# Nanobody replacements at the surface of a bacterial acylphosphatase

The target is a bacterial acylphosphatase, a small enzyme that hydrolyses acyl phosphates.

Target sequence: MHCLKAVVKGKVQGVYFRDFTRTQAIRLGLCGYAQNLESGTDVEVIAEGDKDILLEFLKLLRSGPPHAEVQEVEVSWSSTNGNYGDFHIKY

The site centres on the end of a target helix, where I26, R27 and L28 lead into a loop at G29. It extends to the target's strand residue E48, helix residue I53 and a loop carrying Y84, G85 and D86. The binder is a nanobody that meets this surface with its three CDR loops and part of its framework.

Starting nanobody: EVQVVESGGGLVQPGGSLRLSCAASGFSPGDEFLTMGWYRQAPGNQHERVAIISYPGYTNYPDSVKGRFTISRDNAKNTGYLQMNSLKSEDTAVYYCATFIEYNSGELLKYWGQGTQVTVSS

Co-folded model of the target and the binder:
Amino acid sequence: MHCLKAVVKGKVQGVYFRDFTRTQAIRLGLCGYAQNLESGTDVEVIAEGDKDILLEFLKLLRSGPPHAEVQEVEVSWSSTNGNYGDFHIKY
Amino acid sequence: EVQVVESGGGLVQPGGSLRLSCAASGFSPGDEFLTMGWYRQAPGNQHERVAIISYPGYTNYPDSVKGRFTISRDNAKNTGYLQMNSLKSEDTAVYYCATFIEYNSGELLKYWGQGTQVTVSS
Repeated sequence: MHCLKAVVKGKVQGVYFRDFTRTQAIRLGLCGYAQNLESGTDVEVIAEGDKDILLEFLKLLRSGPPHAEVQEVEVSWSSTNGNYGDFHIKY
Repeated sequence: EVQVVESGGGLVQPGGSLRLSCAASGFSPGDEFLTMGWYRQAPGNQHERVAIISYPGYTNYPDSVKGRFTISRDNAKNTGYLQMNSLKSEDTAVYYCATFIEYNSGELLKYWGQGTQVTVSS
């Protein structure tokens, strides 16, 4: 199983980005979380699942919801045995 | 009211098979049954995700069951299935179905079933 870590940069806090991310992840059957970072602008996304599905998810993160302005997505890949049971919004 | 009901648990010998069913009901027109998952809990352990299937059919399994368990769904019946093959004593647990429903309001909620016992014993 693969793990995607994405740091989404741009105008992505306060624009329902975490809600959008959770809905897309649940629709794709992915587990993990989305969290606003202390920077005040960025969102961290952790997602676990099949790599092909994670690549589709990454495309959705790069697009974002209507009022978000995604400027950059920093991506890291790793392997995992499955640390999350669902996808949730983290503080 | 949304209801989630599991069935198909039982006693089986090691190497055997069982098929669990999860039926979801009680949504209004316009509500969407998105994703379902199977979870299990053995005595003294925390809940473990066993399988997830999304509405279009994407699946997610932990390594412990991959290749032995298969999740599927019948969207016309709002029902999901877990086919469990090559069962081991370590698979003994209460198996719970969870469903994610997106309401017409946009709210996305998780609902649990009551659980069904699976026992793998010689």

All structures and binding changes described here are computed predictions, not experimental observations. Residues are numbered sequentially along each chain, not by an antibody scheme. Each design makes one replacement in the reference, the best nanobody so far, and is compared with it.

## 1. T35E

Could T35E, in CDR1, strengthen binding to the target?

Prediction: No, it likely reduces binding sharply. The binder's T35 rests against target I26 and hydrogen-bonds to its backbone. With glutamate, no reliable binding pose emerges. A carboxylate may be poorly suited to lying beside a hydrophobic side chain and the carbonyl oxygens at a helix end.

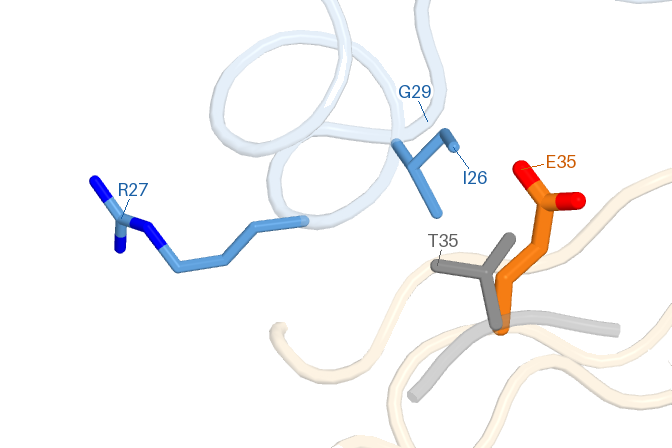
T35E near target I26, R27 and G29, with the old side chain gray, the new one orange and target residues blue. Throughout, dashed lines are the polar contacts of just the one model drawn; the description keeps to bonds found in a majority of the models.

## 2. N60W

What does N60W, in CDR2, do to the binder's affinity?

Prediction: It lowers it. The binder's N60 hydrogen-bonds to the backbone of target G29 and E48, linking a loop and a strand. The tryptophan design has no dependable pose, perhaps because a bulky ring cannot reproduce the small amide's bridge.

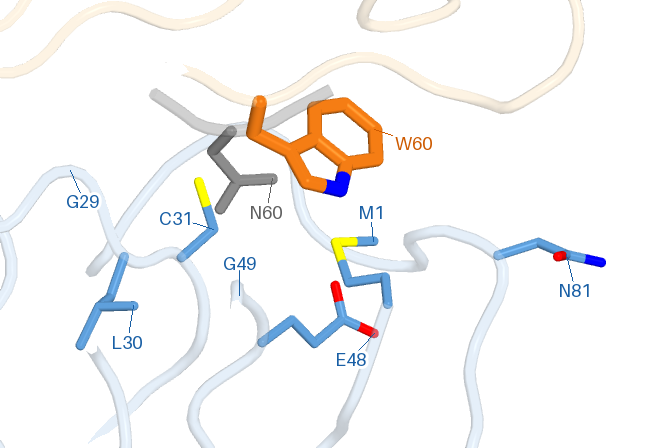
N60W among target residues including G29, C31 and E48.

## 3. L34P

Is L34P, in CDR1, likely to harm binding?

Prediction: No, it is likely beneficial, and this design becomes the reference. The binder's L34 lies against target R27, whereas proline makes no lasting target contact here. The contacts do not explain the gain, though proline's restricted backbone may favor a useful loop shape.

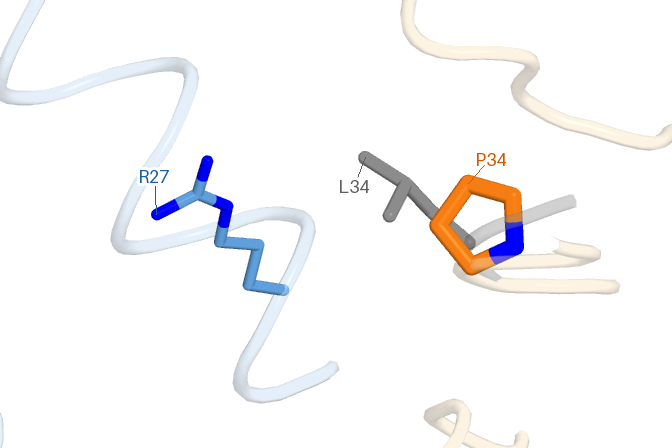
L34P beside target R27.

## 4. Y58R

Could Y58R, in CDR2, tighten the binder's hold?

Prediction: No, it likely weakens it greatly. The ring of binder Y58 sits against target L28 and I53, and the arginine design cannot be placed with confidence. These hydrophobic residues probably suit a broad aromatic face better than a flexible, charged chain.

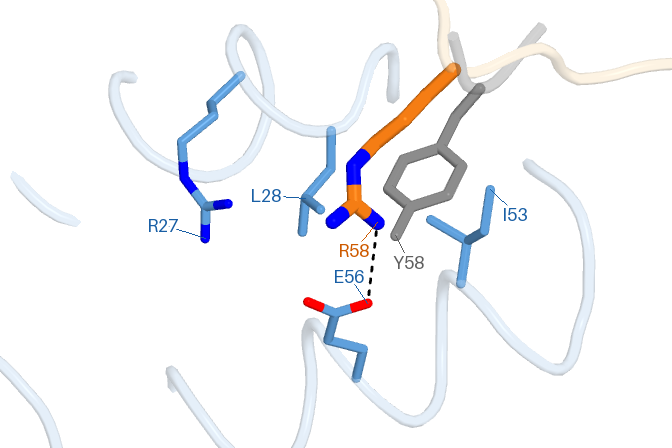
Y58R with target R27, L28, I53 and E56.

## 5. N60L

How does N60L, in CDR2, affect affinity for the target?

Prediction: It lowers it substantially. Leucine is close to asparagine in size, but its side chain cannot form the hydrogen bonds to the backbone of target G29 and E48. The pose becomes uncertain, suggesting that this position needs polar groups as well as a suitable size.

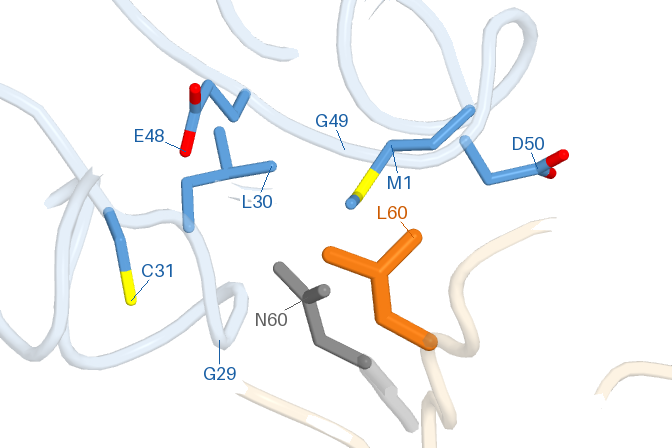
N60L near target residues including G29, E48 and D50.

## 6. Y58M

Is Y58M, in CDR2, likely to hurt binding?

Prediction: Yes, it is likely very harmful. Methionine is hydrophobic, like target L28 and I53, which the tyrosine touches, yet it yields no trustworthy pose. Taken with Y58R, this suggests that the patch favors the shape and rigidity of the ring.

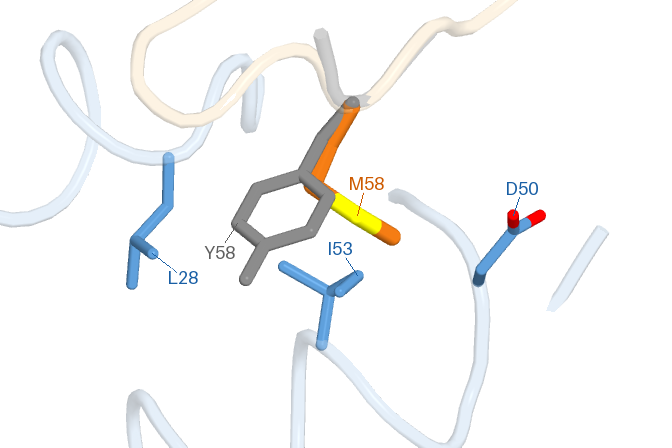
Y58M laid onto the earlier design's pose, with target L28, D50 and I53.

## 7. F100Y

Could F100Y, in CDR3, boost binding?

Prediction: No, binding likely stays level, and the reference keeps F100. Tyrosine preserves phenylalanine's contact with target I26 and adds packing and a hydrogen bond with target D86. Meanwhile, a backbone hydrogen bond between binder L108 and target R22 disappears, so gain and loss may offset each other.

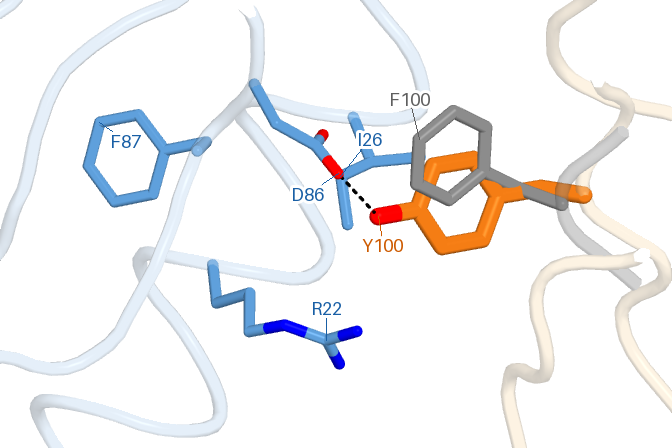
F100Y with target R22, I26, D86 and F87.

## 8. P56D

What does P56D, in CDR2, do to affinity?

Prediction: It lowers it sharply. The binder's P56 only grazes target R27, yet the aspartate design has no well-defined pose. So light a contact hardly explains the loss. Proline may instead shape the loop that presents the binder's Y58 and N60.

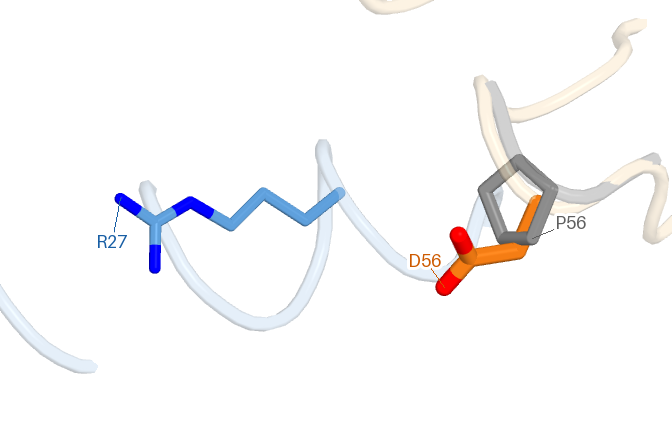
P56D overlaid on the earlier design's pose, beside target R27.

## 9. F100V

Is F100V, in CDR3, likely to be harmful to binding?

Prediction: Yes, it is likely harmful. Valine still touches target I26, as phenylalanine does, but packing is lost between binder T35 and target I26 and between binder D63 and target N81. The larger ring may help seat the nanobody so that these other contacts can form.

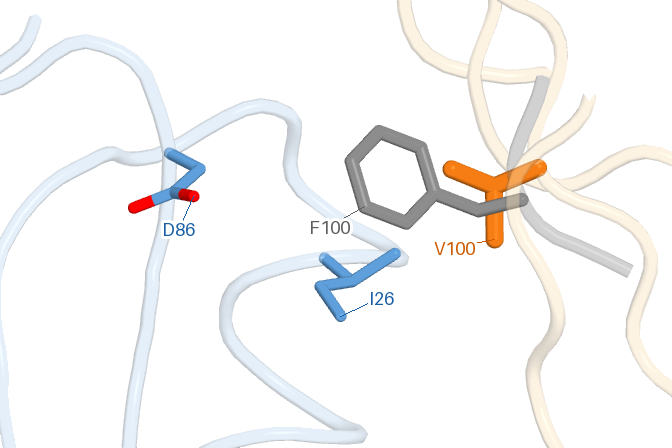
F100V near target I26 and D86.

## 10. T35I

Could T35I, in CDR1, improve binding to the target?

Prediction: No, it likely reduces binding severely. Isoleucine keeps threonine's branched shape but lacks its hydroxyl, and the complex is no longer reliably modelled. Extra hydrophobic surface beside target I26 apparently cannot substitute for the hydrogen bond to that residue's backbone.

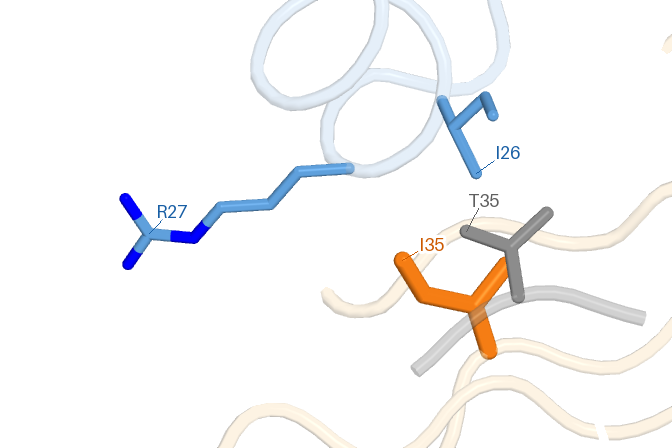
T35I beside target I26 and R27.

## 11. T35F

What effect does T35F, in CDR1, have on affinity?

Prediction: It lowers it greatly. Phenylalanine keeps threonine's packing against target I26 but loses the hydrogen bond to its backbone, and binder D63 loses its contact with target N81. As with isoleucine, a nonpolar side chain seems insufficient here.

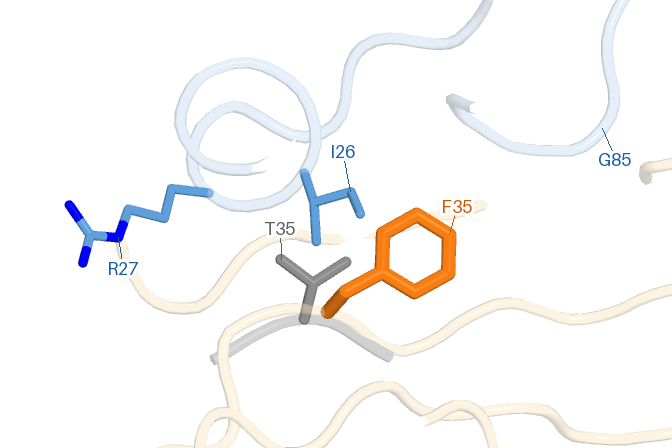
T35F with target I26, R27 and G85.

## 12. P56H

Is P56H, in CDR2, likely to impair binding?

Prediction: Yes, it is likely very harmful. Proline only brushes target R27, but histidine leaves the pose in doubt. Since side chains as different as histidine and aspartate both fare badly, the loss of proline's backbone constraint is a plausible shared cause.

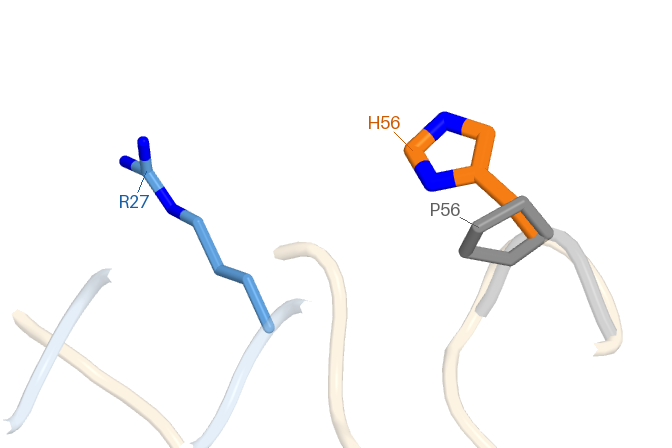
P56H placed on the earlier design's pose, next to target R27.

## 13. T59I

Could T59I, in CDR2, make the nanobody bind more tightly?

Prediction: No, binding likely becomes much weaker. The binder's T59 has no persistent target contact, and the isoleucine design has no convincing pose, so contacts offer no explanation. The replacement might disturb its binder neighbors Y58 and N60, which both engage the target.

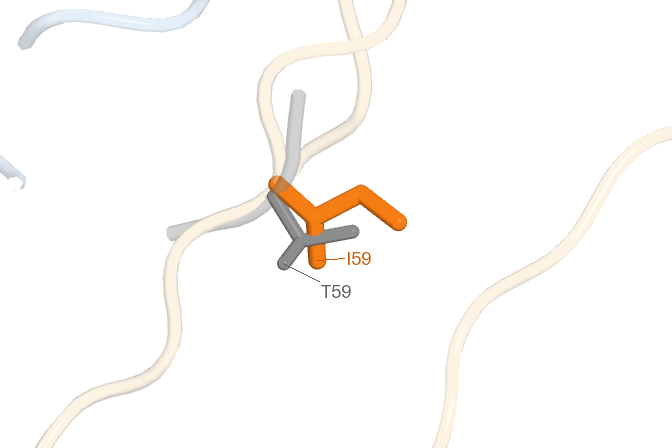
T59I laid onto the earlier design's pose, with no target residue close enough to draw.

## 14. N60H

What does N60H, in CDR2, do to the binder's affinity?

Prediction: It lowers it steeply. Asparagine's bonds to the backbone of target G29 and E48 give way to an uncertain pose. Histidine can also donate and accept hydrogen bonds, but its larger ring probably presents those groups in an unsuitable geometry.

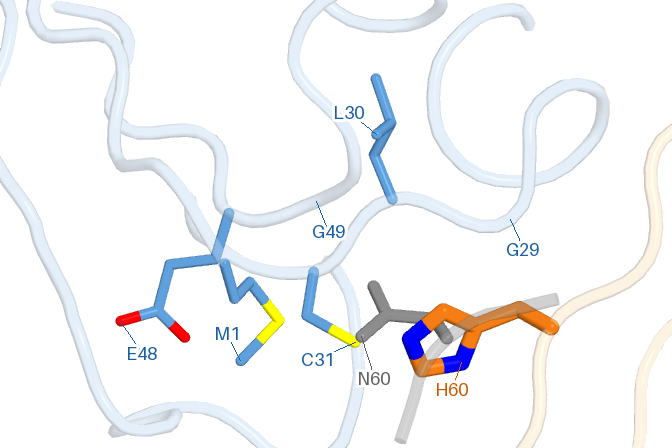
N60H among target residues including G29, L30 and E48.

## 15. T35Q

Is T35Q, in CDR1, likely to harm binding?

Prediction: No, it is likely beneficial, and T35Q joins L34P in the reference. Like threonine, glutamine lies against target I26 and hydrogen-bonds to its backbone. The binder's P34 now touches that residue too. Both threonine and glutamine have a neutral side-chain hydrogen-bond donor, which may be what sets them apart from glutamate, isoleucine and phenylalanine.

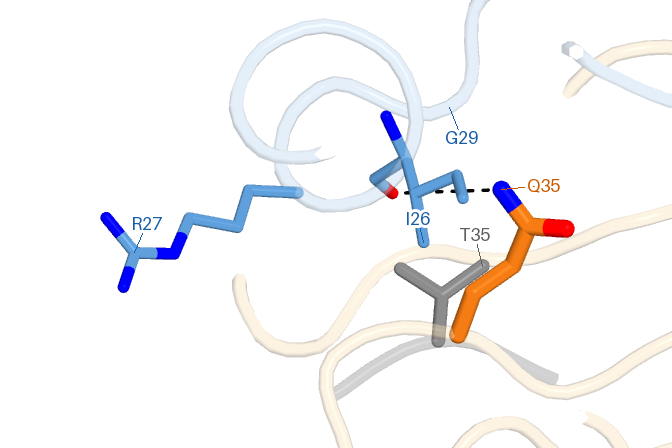
T35Q with target I26, R27 and G29.

## 16. S54D

Could S54D, in CDR2, boost binding to the target?

Prediction: No, it likely reduces binding sharply. In the reference, binder S54 lightly touches target I26, R27, L28 and G29, while aspartate gives no reliable pose. Although target R27 is positive, the backbone carbonyls at this helix end may disfavor a nearby negative charge.

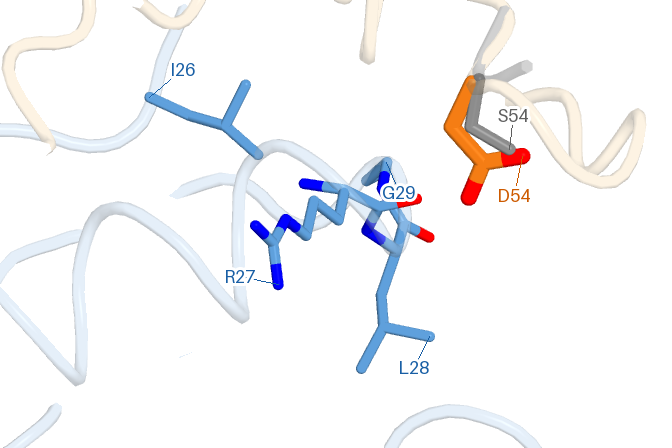
S54D overlaid on the earlier design's pose, with target I26, R27, L28 and G29.

## 17. N60S

How does N60S, in CDR2, change affinity?

Prediction: It lowers it. Serine only skims target M1 and G29, and asparagine's hydrogen bonds to the backbone of target G29 and E48 are gone. Serine is polar but probably too short to span the two sites.

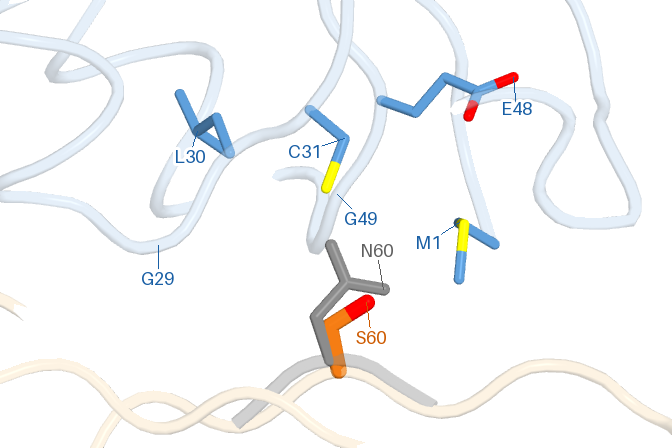
N60S near target residues including M1, G29 and E48.

## 18. F100Y

Is F100Y, in CDR3, likely to harm binding now that the reference carries T35Q?

Prediction: No, it is likely beneficial, and this design becomes the reference. Tyrosine again keeps the contact with target I26 and adds packing and a hydrogen bond with target D86, while binder L108 loses its backbone hydrogen bond with target R22.

These changes match those of design 7, so they do not explain the different outcome. The backgrounds differ only by T35Q, and binder positions 35 and 100 both touch target I26, which suggests that they may influence each other.

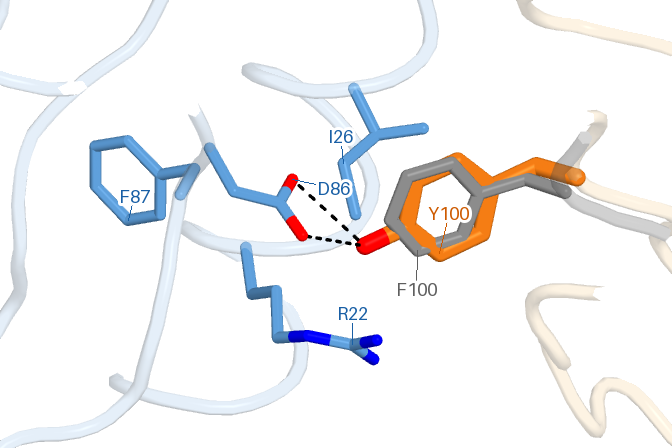
F100Y beside target R22, I26, D86 and F87.

## 19. G30S

Could G30S, in CDR1, strengthen binding?

Prediction: No, binding likely stays level, and the reference keeps G30. Neither glycine nor serine makes a sustained target contact, so the added hydroxyl seems to have little to offer the interface.

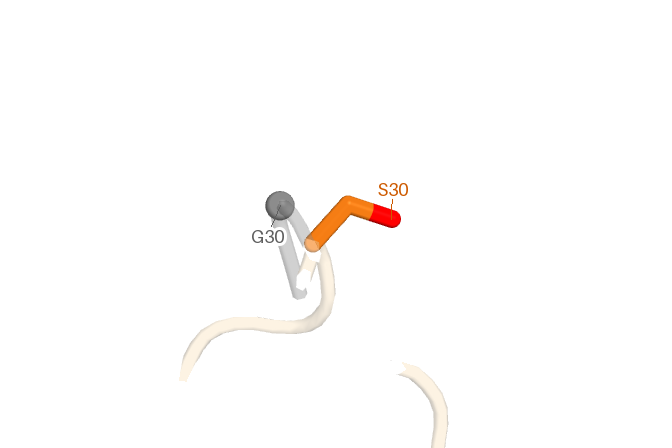
G30S, with no target residue near enough to draw.

## The best design and what the target wants

The best design is design 18, which carries L34P, T35Q and F100Y. It is predicted to bind far better than the starting nanobody, and its interface is modelled with confidence.

Final nanobody: EVQVVESGGGLVQPGGSLRLSCAASGFSPGDEFPQMGWYRQAPGNQHERVAIISYPGYTNYPDSVKGRFTISRDNAKNTGYLQMNSLKSEDTAVYYCATYIEYNSGELLKYWGQGTQVTVSS

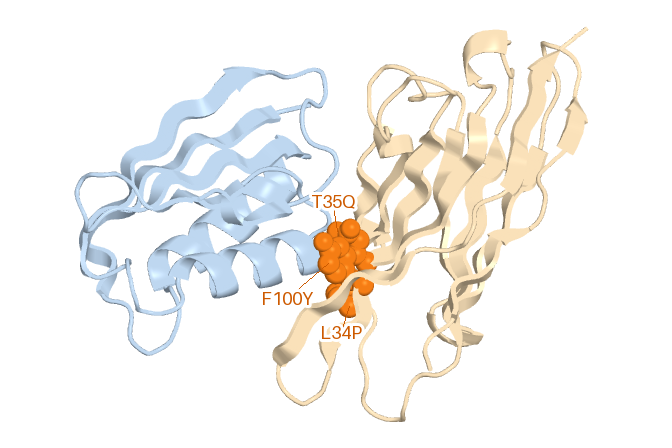
The whole final complex, with the target pale blue, the binder pale orange and the side chains of L34P, T35Q and F100Y as orange spheres.

Around target I26, the predictions favor close packing together with a hydrogen bond to the backbone. Binder position 35 does best with a neutral donor, glutamine ahead of threonine. Position 100 favors an aromatic ring, and tyrosine, which also reaches target D86, has the advantage once Q35 is present.

In CDR2, the predictions favor binder Y58 against target L28 and I53, and binder N60 bridging the backbone of target G29 and E48. They also favor the binder's P34, P56 and T59, possibly for their effect on local shape, although P34 does rest against target R27 in the final complex.

The remaining contacts are not tested by replacement. Binder E102 and K110 form salt bridges with target R27 and D86, respectively, and the binder's framework residues Y39 and R49 hydrogen-bond to the backbone of target G85 and Y84. Binder I52, D63 and L108 add packing.

The predictions argue against acidic side chains at binder positions 35, 54 and 56, nonpolar ones at 35, and isoleucine at 59. They also disfavor giving up the aromatic rings at 58 and 100, the proline at 56 or the compact amide at 60.